Target, a Rieske 2Fe-2S domain-containing protein from Rhabdothermincola (possibly one domain of it): MGWTPVARSETVEPGAVVEITLDGREVVLWRGRSGVICVMDARCPHQWSPLGAEGRVDGDELVCTAHFWRFDREGCGTKVTVLGRRDPKADIRVHPSRERDGVVEVLLGTAQLEGPPQAEGGVAR
Starting binder, a 74-residue minibinder: QRISRREFRRVDRRMSRDIERFRRRLLRAAARRRAAGLPPAGADGLGEEHQDDADEFYRMLLNRELFVDDFLAQ

Structure prediction before any mutation:
């Protein structure tokens, strides 16, 4: 188990949402205004909307446009209401990732070692 | 470089006015629901008949945020 190269950094431009399959799991790679790579499950936890098609990057959040839930880089889910209040929602799983020498790498092996997932990256709470 | 600061301000002001007009319409719909004795639905207190409108409002918000981002990035 270790860091697995999954994409060249140049393919994930700021504002891009790129869907790939990683060890039988669908994930999305994206980066926002900060330029920091983020890797999440490809399905919105709300109603399983495909974020490769329905996700849009706004600032440093990924927005699921099915019902406009937002996920920050730690996977914390929120929704901004009509009155501007930011309400907490369910979190999305974030996979450890990094960039080295122009390559996006993801840390494999965490989901299979402890049985059914009870906590994920940003959702360990 | 596609638009001037003057053009940006004009478009941003129009988007903001449209968003606020739409917001007020949604808030009135939620108030009518409460006055009718219906329970609040969803985070916004809107009934199922207004969910398409709520989605459009959120899309307007996102579109304006992206418009601002694009201008700042040019």
């Amino acid at each position: 188990m270790g860091w697995t190269p999954v994409a060249r950094s140049e393919t994930v431009e700021p504002g891009a949402v790129v869907e790939i399959t990683l060890d039988g799991r669908e994930v999305v790679l994206w980066r926002g205004r900060s330029g920091v790579i983020c890797v999440m499950d490809a399905r919105c936890p709300h109603q399983w909307s495909p974020l490769g098609a329905e996700g849009r990057v706004d600032g440093d959040e990924l927005v699921c446009t099915a019902h406009f839930w937002r996920f920050d880089r730690e996977g914390c889910g929120t929704k901004v209401t009509v009155l501007g209040r930011r309400d907490p929602k369910a979190d999305i799983r974030v996979h450890p990732s990094r960039e080295r020498d122009g390559v996006v790498e993801v840390l494999l092996g965490t989901a299979q070692l402890e049985g059914p997932p009870q906590a994920e990256g940003g959702v360990a709470r | 470089q596609r638009i001037s600061r003057r053009e940006f301000r004009r478009v941003d002001r129009r988007m903001s006015r449209d968003i606020e007009r739409f917001r007020r319409r949604l808030l009135r719909a939620a108030a009518r629901r409460r006055a009718a004795g219906l329970p609040p639905a969803g985070a916004d207190g809107l009934g199922e008949e207004h969910q398409d409108d709520a989605d459009e409002f959120y899309r307007m918000l996102l579109n304006r945020e992206l418009f601002v981002d694009d201008f700042l990035a040019q």

The site on the target mixes strands and loops. Val63, Phe68, Val82 and Leu83 offer greasy surface, while Asp58, Lys79, Arg70, Asp87 and Arg125 put charges around it. The binder met it with two helices and the loop between them. Leu26, Leu27 and Phe57 lay against the target's Val82, and the binder's Asp44 reached Thr81 and Val82. Both the structures and the binding outcomes here are computer estimates taken from predicted interfaces; nobody has measured them. Each step below was compared with the running best.

The first step was p.Phe57Leu/p.Leu62Trp, both on helix 2. Phe57 had packed against the target's Val82, and Leu62 against its Asp58 and Val63. In this variant, the binder's predicted hold on the target was much weaker, so the running best stayed put. The model gave no trustworthy placement, so new contacts can't be read. Changing the size of two buried greasy side chains at once may have spoiled the fit, but the pair can't be separated.

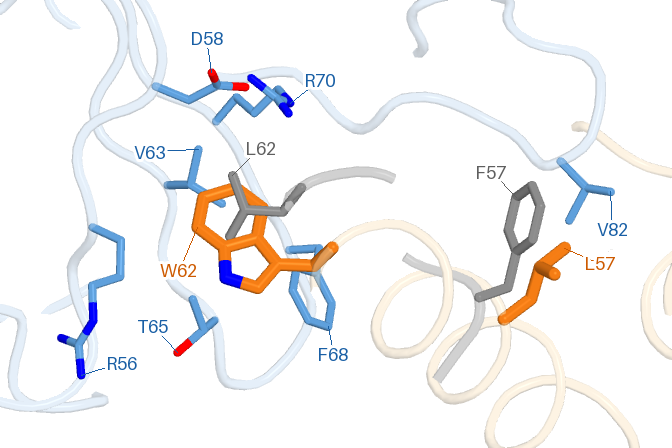
Close-up of p.Phe57Leu/p.Leu62Trp, old side chains gray, new ones orange, and target residues including Asp58, Val63 and Val82 blue. These views use one predicted model apiece and draw its polar contacts as dashes; the text counts only contacts that most of the models share.

The next step was p.Arg23Trp on helix 1. The arginine side chain had made a hydrogen bond to the backbone of the target's Val82. Binding after p.Arg23Trp was predicted to be much weaker, and the edit was dropped. Again the model settled on no reliable pose. Tryptophan lacks arginine's positive charge, which probably hurt.

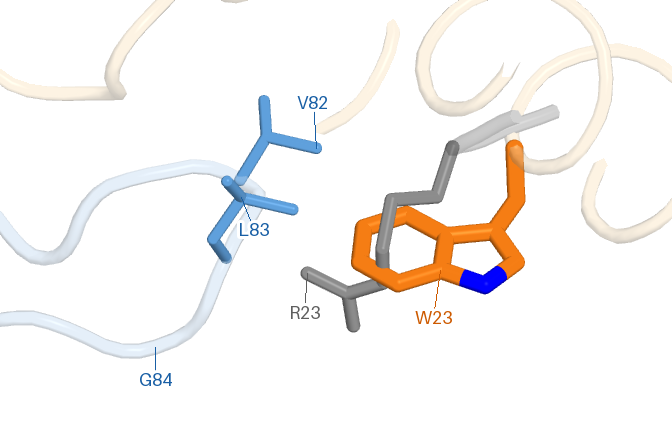
Close-up of p.Arg23Trp with the target's Val82, Leu83 and Gly84.

The same arginine, with the same bond to Val82, was then changed by p.Arg23Asn. With asparagine in place, the binder plausibly bound the target much worse, by the model's estimate, and the running best was kept. No dependable interface came back. Asparagine is polar but short and uncharged, so polarity alone was probably not enough here.

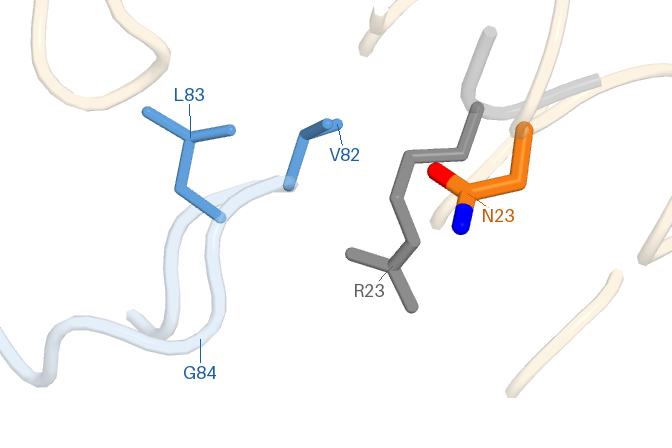
Close-up of p.Arg23Asn with the target's Val82, Leu83 and Gly84.

Next came p.Glu65Arg on helix 2. Glu65 packed on the target's Asp58, a like charge, while forming a salt bridge with the target's Arg70. The p.Glu65Arg variant was predicted to bind more strongly and became the running best. The new arginine still packed on Asp58 but now formed a salt bridge with it. Elsewhere, the binder's Asp55 gained a salt bridge with Lys79, and its Arg59 a hydrogen bond to the backbone of Thr65. Swapping repulsion for attraction at Asp58 is the likely reason.

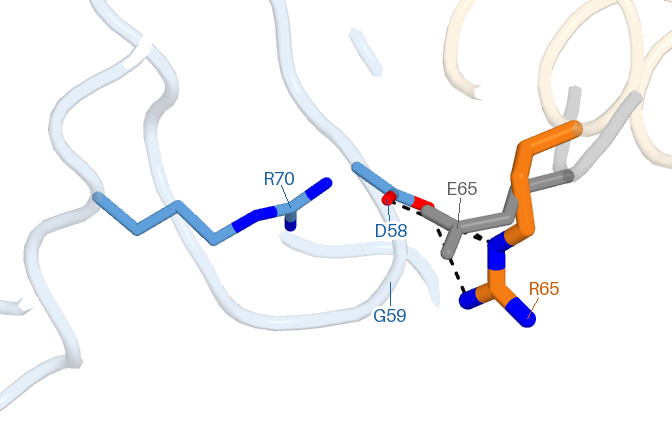
Close-up of p.Glu65Arg with the target's Asp58, Gly59 and Arg70.

The step after that was p.Tyr58Asp, also on helix 2. Tyr58 had been a broad contact, lying on the target's Phe68, Lys79, Thr81 and Val82. The predicted log entry for p.Tyr58Asp read: binder likely tighter than the running best. It was carried forward. The aspartate touched only Phe68. The binder's Ala43 now packed on Asp87, but Arg23 lost its bond to Val82 and the binder's Asp69 no longer packed on the target's Arg33. The contacts don't explain this gain.

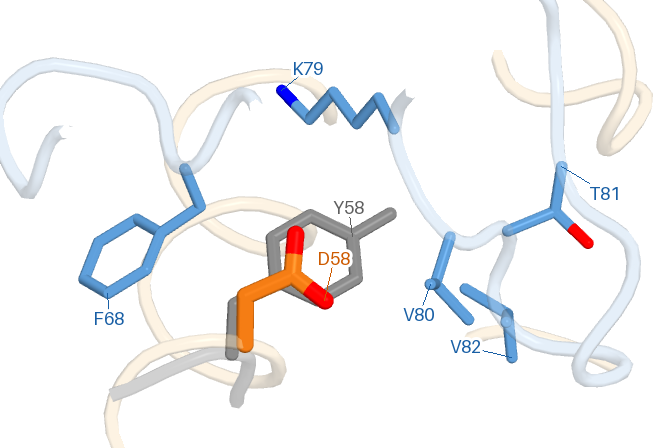
Close-up of p.Tyr58Asp with the target's Phe68, Lys79, Val80, Thr81 and Val82.

Then p.Asp69Ala, further along helix 2. The aspartate held a salt bridge with the target's Arg33 but sat close to the target's Asp58, a like charge. According to the structural model, p.Asp69Ala increased binding to the target, and it joined the running best. Alanine only grazed Arg33, while the binder's Arg23 regained its hydrogen bond to Val82's backbone. Relief from the repulsion at Asp58 may have outweighed the lost salt bridge.

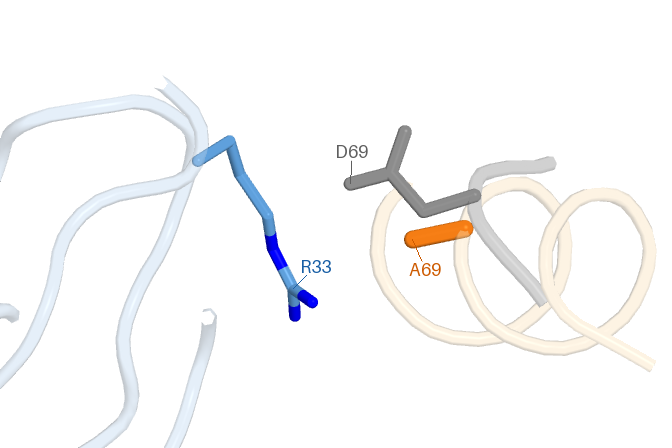
Close-up of p.Asp69Ala with the target's Arg33.

Helix 1 was edited next, with p.Phe22Leu. Phe22 had no steady contact with the target. In the p.Phe22Leu variant, the binder's hold was predicted to be weaker, so phenylalanine stayed. Leu22 didn't touch the target either. Asp44 gained a bond to Val82's backbone, but Ala43 left Asp87, the binder's Asp52 lost a salt bridge with Arg125, and Asp55 came off His67. The binder's Arg65 also ended up near the target's Arg70, a like charge. The smaller side chain perhaps supported the binder's own fold less well.

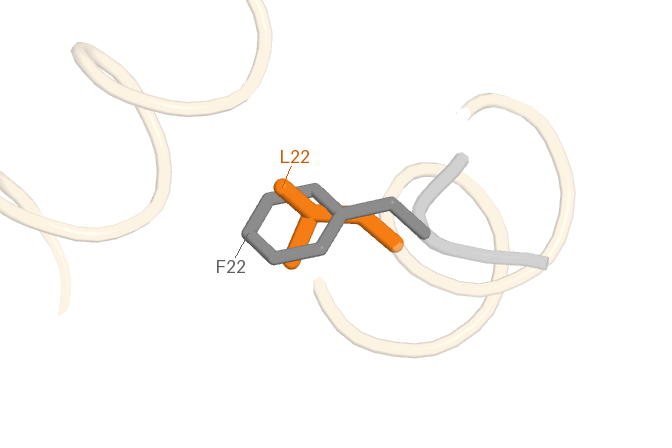
Close-up of p.Phe22Leu, where no target residue is close enough to be drawn.

The following step returned to position 58 with p.Asp58Gln. The binder's Asp58 was packing on the target's Phe68. Binding after p.Asp58Gln was predicted to be about the same, and aspartate was retained. Glutamine kept Phe68 and added a hydrogen bond to the backbone of Val80, while Asp44 gained one to the backbone of Val82. Those extra bonds brought no predicted benefit, so a negative charge at 58 seems unnecessary.

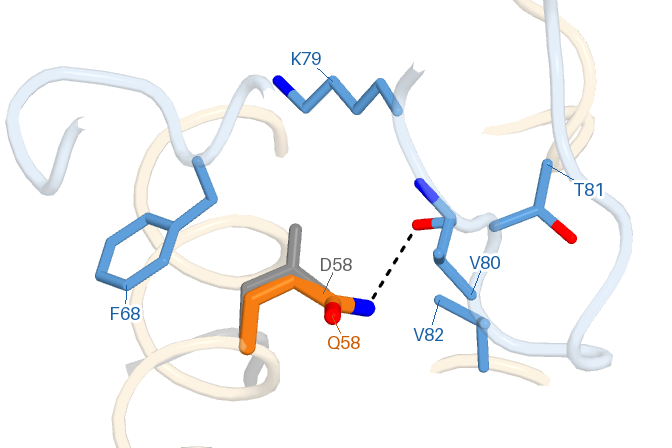
Close-up of p.Asp58Gln with the target's Phe68, Lys79, Val80, Thr81 and Val82.

Next was p.Ala54Leu/p.Asp70Arg, two helix 2 positions with no steady target contact. With both in place, the binder plausibly bound the target better, as modelled, and both were carried forward. Leu54 just brushed Val82; the binder's Arg70 still touched nothing on the target. Asp44 now bonded to Val82's backbone, Gln51 packed on His67, and the binder's Asp58 formed a salt bridge with Lys79. Asp52 and Asp55 lost their salt bridges with Arg125, and Asp55 its one with Lys79. A larger greasy residue near Val82 may have helped, but the two edits weren't separated.

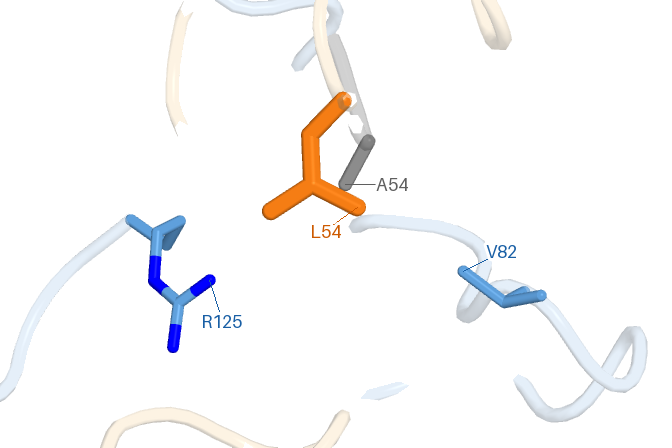
Close-up of p.Ala54Leu with the target's Val82 and Arg125.

On helix 1, p.Leu27Phe came next. Leu27 packed on both Val82 and Leu83 of the target. The p.Leu27Phe variant was predicted to bind less strongly, and leucine was kept. Phenylalanine held on to Leu83 but lost Val82. The larger aromatic ring probably fitted this spot less well.

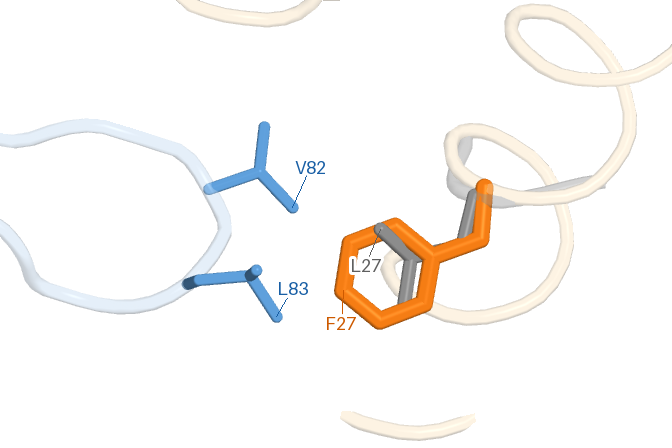
Close-up of p.Leu27Phe with the target's Val82 and Leu83.

The loop was edited with p.Gly47Asp. Gly47 made only slight contact with the target's Arg125. The predicted log entry for p.Gly47Asp read: binder likely on par with the running best. Glycine stayed. Asp47 had no steady contact with the target, and Ala43 lost its packing on Asp87. An acid might be expected to suit Arg125, but no salt bridge formed.

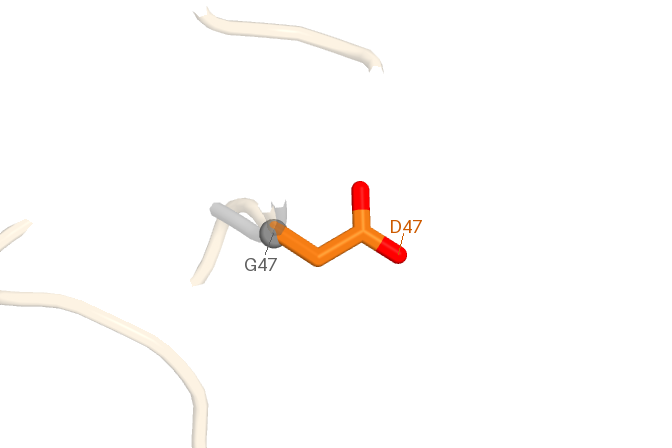
Close-up of p.Gly47Asp, where no target residue is close enough to be drawn.

Position 54 came up again with p.Leu54Trp. Leu54 had been only brushing Val82. According to the structural model, p.Leu54Trp decreased binding to the target, so it was not kept. Yet the tryptophan packed on Lys79, Thr81, Val82 and Arg125. Ala43 moved from Asp87 to Thr81, Asp44 gained hydrogen bonds to Thr81 and to Leu83's backbone, and Gln51 lost His67. The added contacts don't explain the drop; the bulk may have disturbed its surroundings.

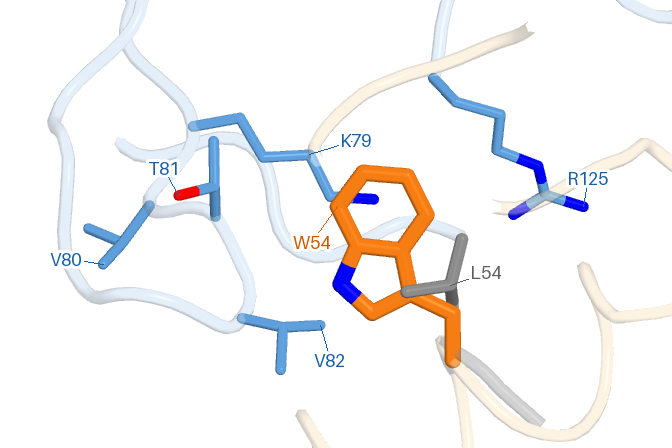
Close-up of p.Leu54Trp with the target's Lys79, Val80, Thr81, Val82 and Arg125.

The next step joined helix 1 and helix 2 edits, p.Arg23Val/p.Asp55Phe. Arg23 was bonded to Val82's backbone, and Asp55 lightly touched Ala66, His67 and Phe68. In this variant, the binder's predicted hold was much weaker, and neither edit was kept. The model found no reliable pose. Valine removes arginine's charge and polarity, a plausible cause, though the phenylalanine may share the blame.

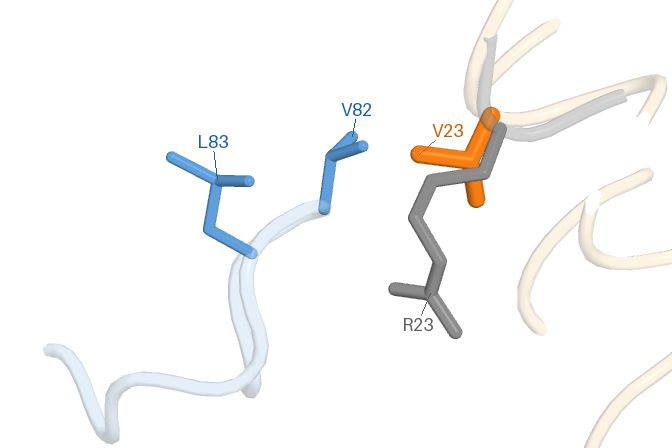
Close-up of p.Arg23Val, laid onto the earlier design's pose, with the target's Val82 and Leu83.

Then came p.Arg23Lys/p.Arg59Lys. Arg23 made its usual bond to Val82; Arg59, on helix 2, packed on Phe68 and bonded to the backbone of Thr65. Binding after the pair was predicted to be about the same, so both arginines stayed. Lys23 packed on Val82 and Lys59 on Phe68, without the hydrogen bonds. Asp55 gained salt bridges with Lys79 and Arg125, Asp52 gained one with Arg125, and Gln51 lost His67. Both lysines keep a long, positively charged side chain, which may be why little changed.

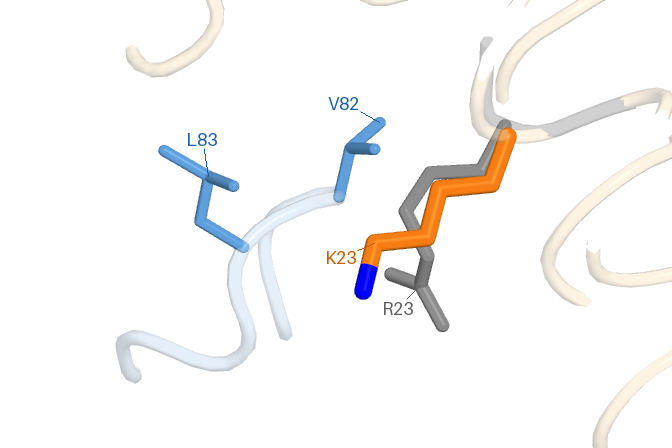
Close-up of p.Arg23Lys with the target's Val82 and Leu83.

Another edit at 54 followed, p.Leu54Asp, again replacing the leucine that brushed Val82. With aspartate in place, the binder plausibly bound the target much worse, by the model's estimate, and leucine was kept. Asp54 only skimmed Val82 and Arg125. Asp55 gained packing on Phe68 and a salt bridge with Lys79, but Leu27 lost Val82, Ala43 lost Asp87 and Asp44 lost Thr81. A charged group probably suits the greasy surroundings of Val82 poorly.

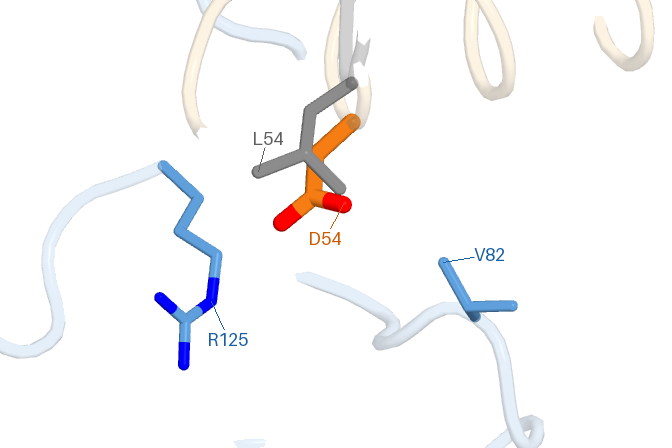
Close-up of p.Leu54Asp with the target's Val82 and Arg125.

Position 58 was edited once more, with p.Asp58Ala. The binder's Asp58 packed on Phe68 and held a salt bridge with Lys79. The p.Asp58Ala variant was predicted to bind about as strongly, so the running best stood. Alanine still packed on Phe68, the binder's Asp55 picked up a salt bridge with Lys79, and Gln51 lost His67. That replacement salt bridge may have made up for the lost one.

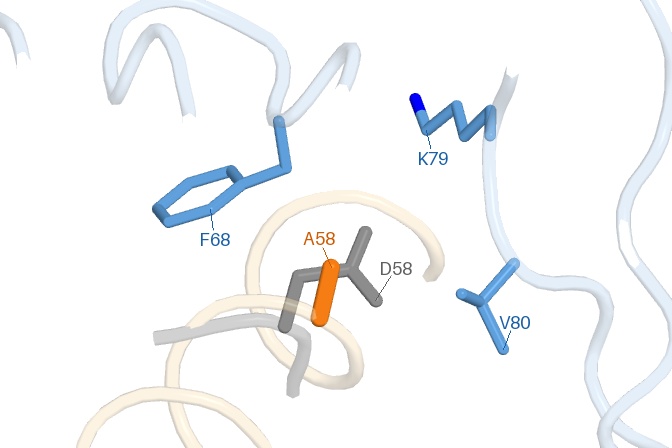
Close-up of p.Asp58Ala with the target's Phe68, Lys79 and Val80.

That left the running best from the p.Ala54Leu/p.Asp70Arg step as the overall best. It carries p.Ala54Leu, p.Tyr58Asp, p.Glu65Arg, p.Asp69Ala and p.Asp70Arg, and is predicted to bind far better than the start.
Final design: QRISRREFRRVDRRMSRDIERFRRRLLRAAARRRAAGLPPAGADGLGEEHQDDLDEFDRMLLNRRLFVARFLAQ

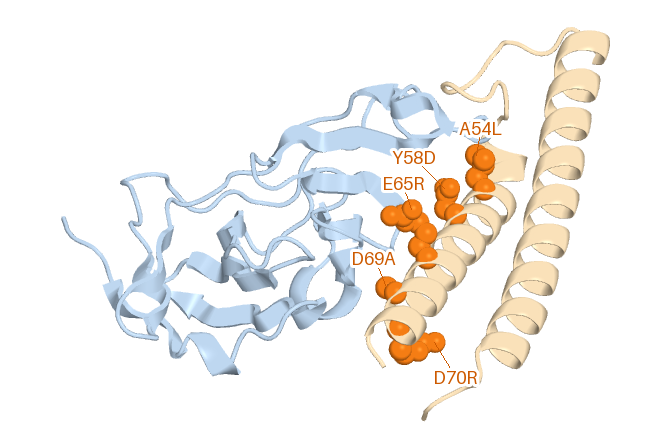
The whole final complex, target pale blue and binder pale orange, with side chains that differ from the start as orange spheres.

So what does this target want from a binder? The predictions favor a greasy core over Val82 and Leu83, built from Leu26, Leu27 and Phe57, with Leu62 beside Phe68. Leucine beat phenylalanine at 27; 57 and 62 were only changed together, so their separate needs are unknown, and 26 was never tested. Position 23 favors a long, positive side chain: arginine, or apparently lysine, but not tryptophan or asparagine. Valine also failed there, though only alongside another edit.

Near the target's Asp58, the predictions favor arginine over glutamate at 65 and alanine over aspartate at 69, so avoid placing acids there. At 58, aspartate outdid tyrosine, and glutamine and alanine did about as well as aspartate, so no particular charge is needed. At 54, keep leucine rather than tryptophan or aspartate; its advantage over the original alanine is unproven, because Arg70 arrived with it. Keep Phe22 too, even though it doesn't touch the target. Above all, don't judge an edit by its contact count: Trp54 gained contacts and was still predicted to be worse.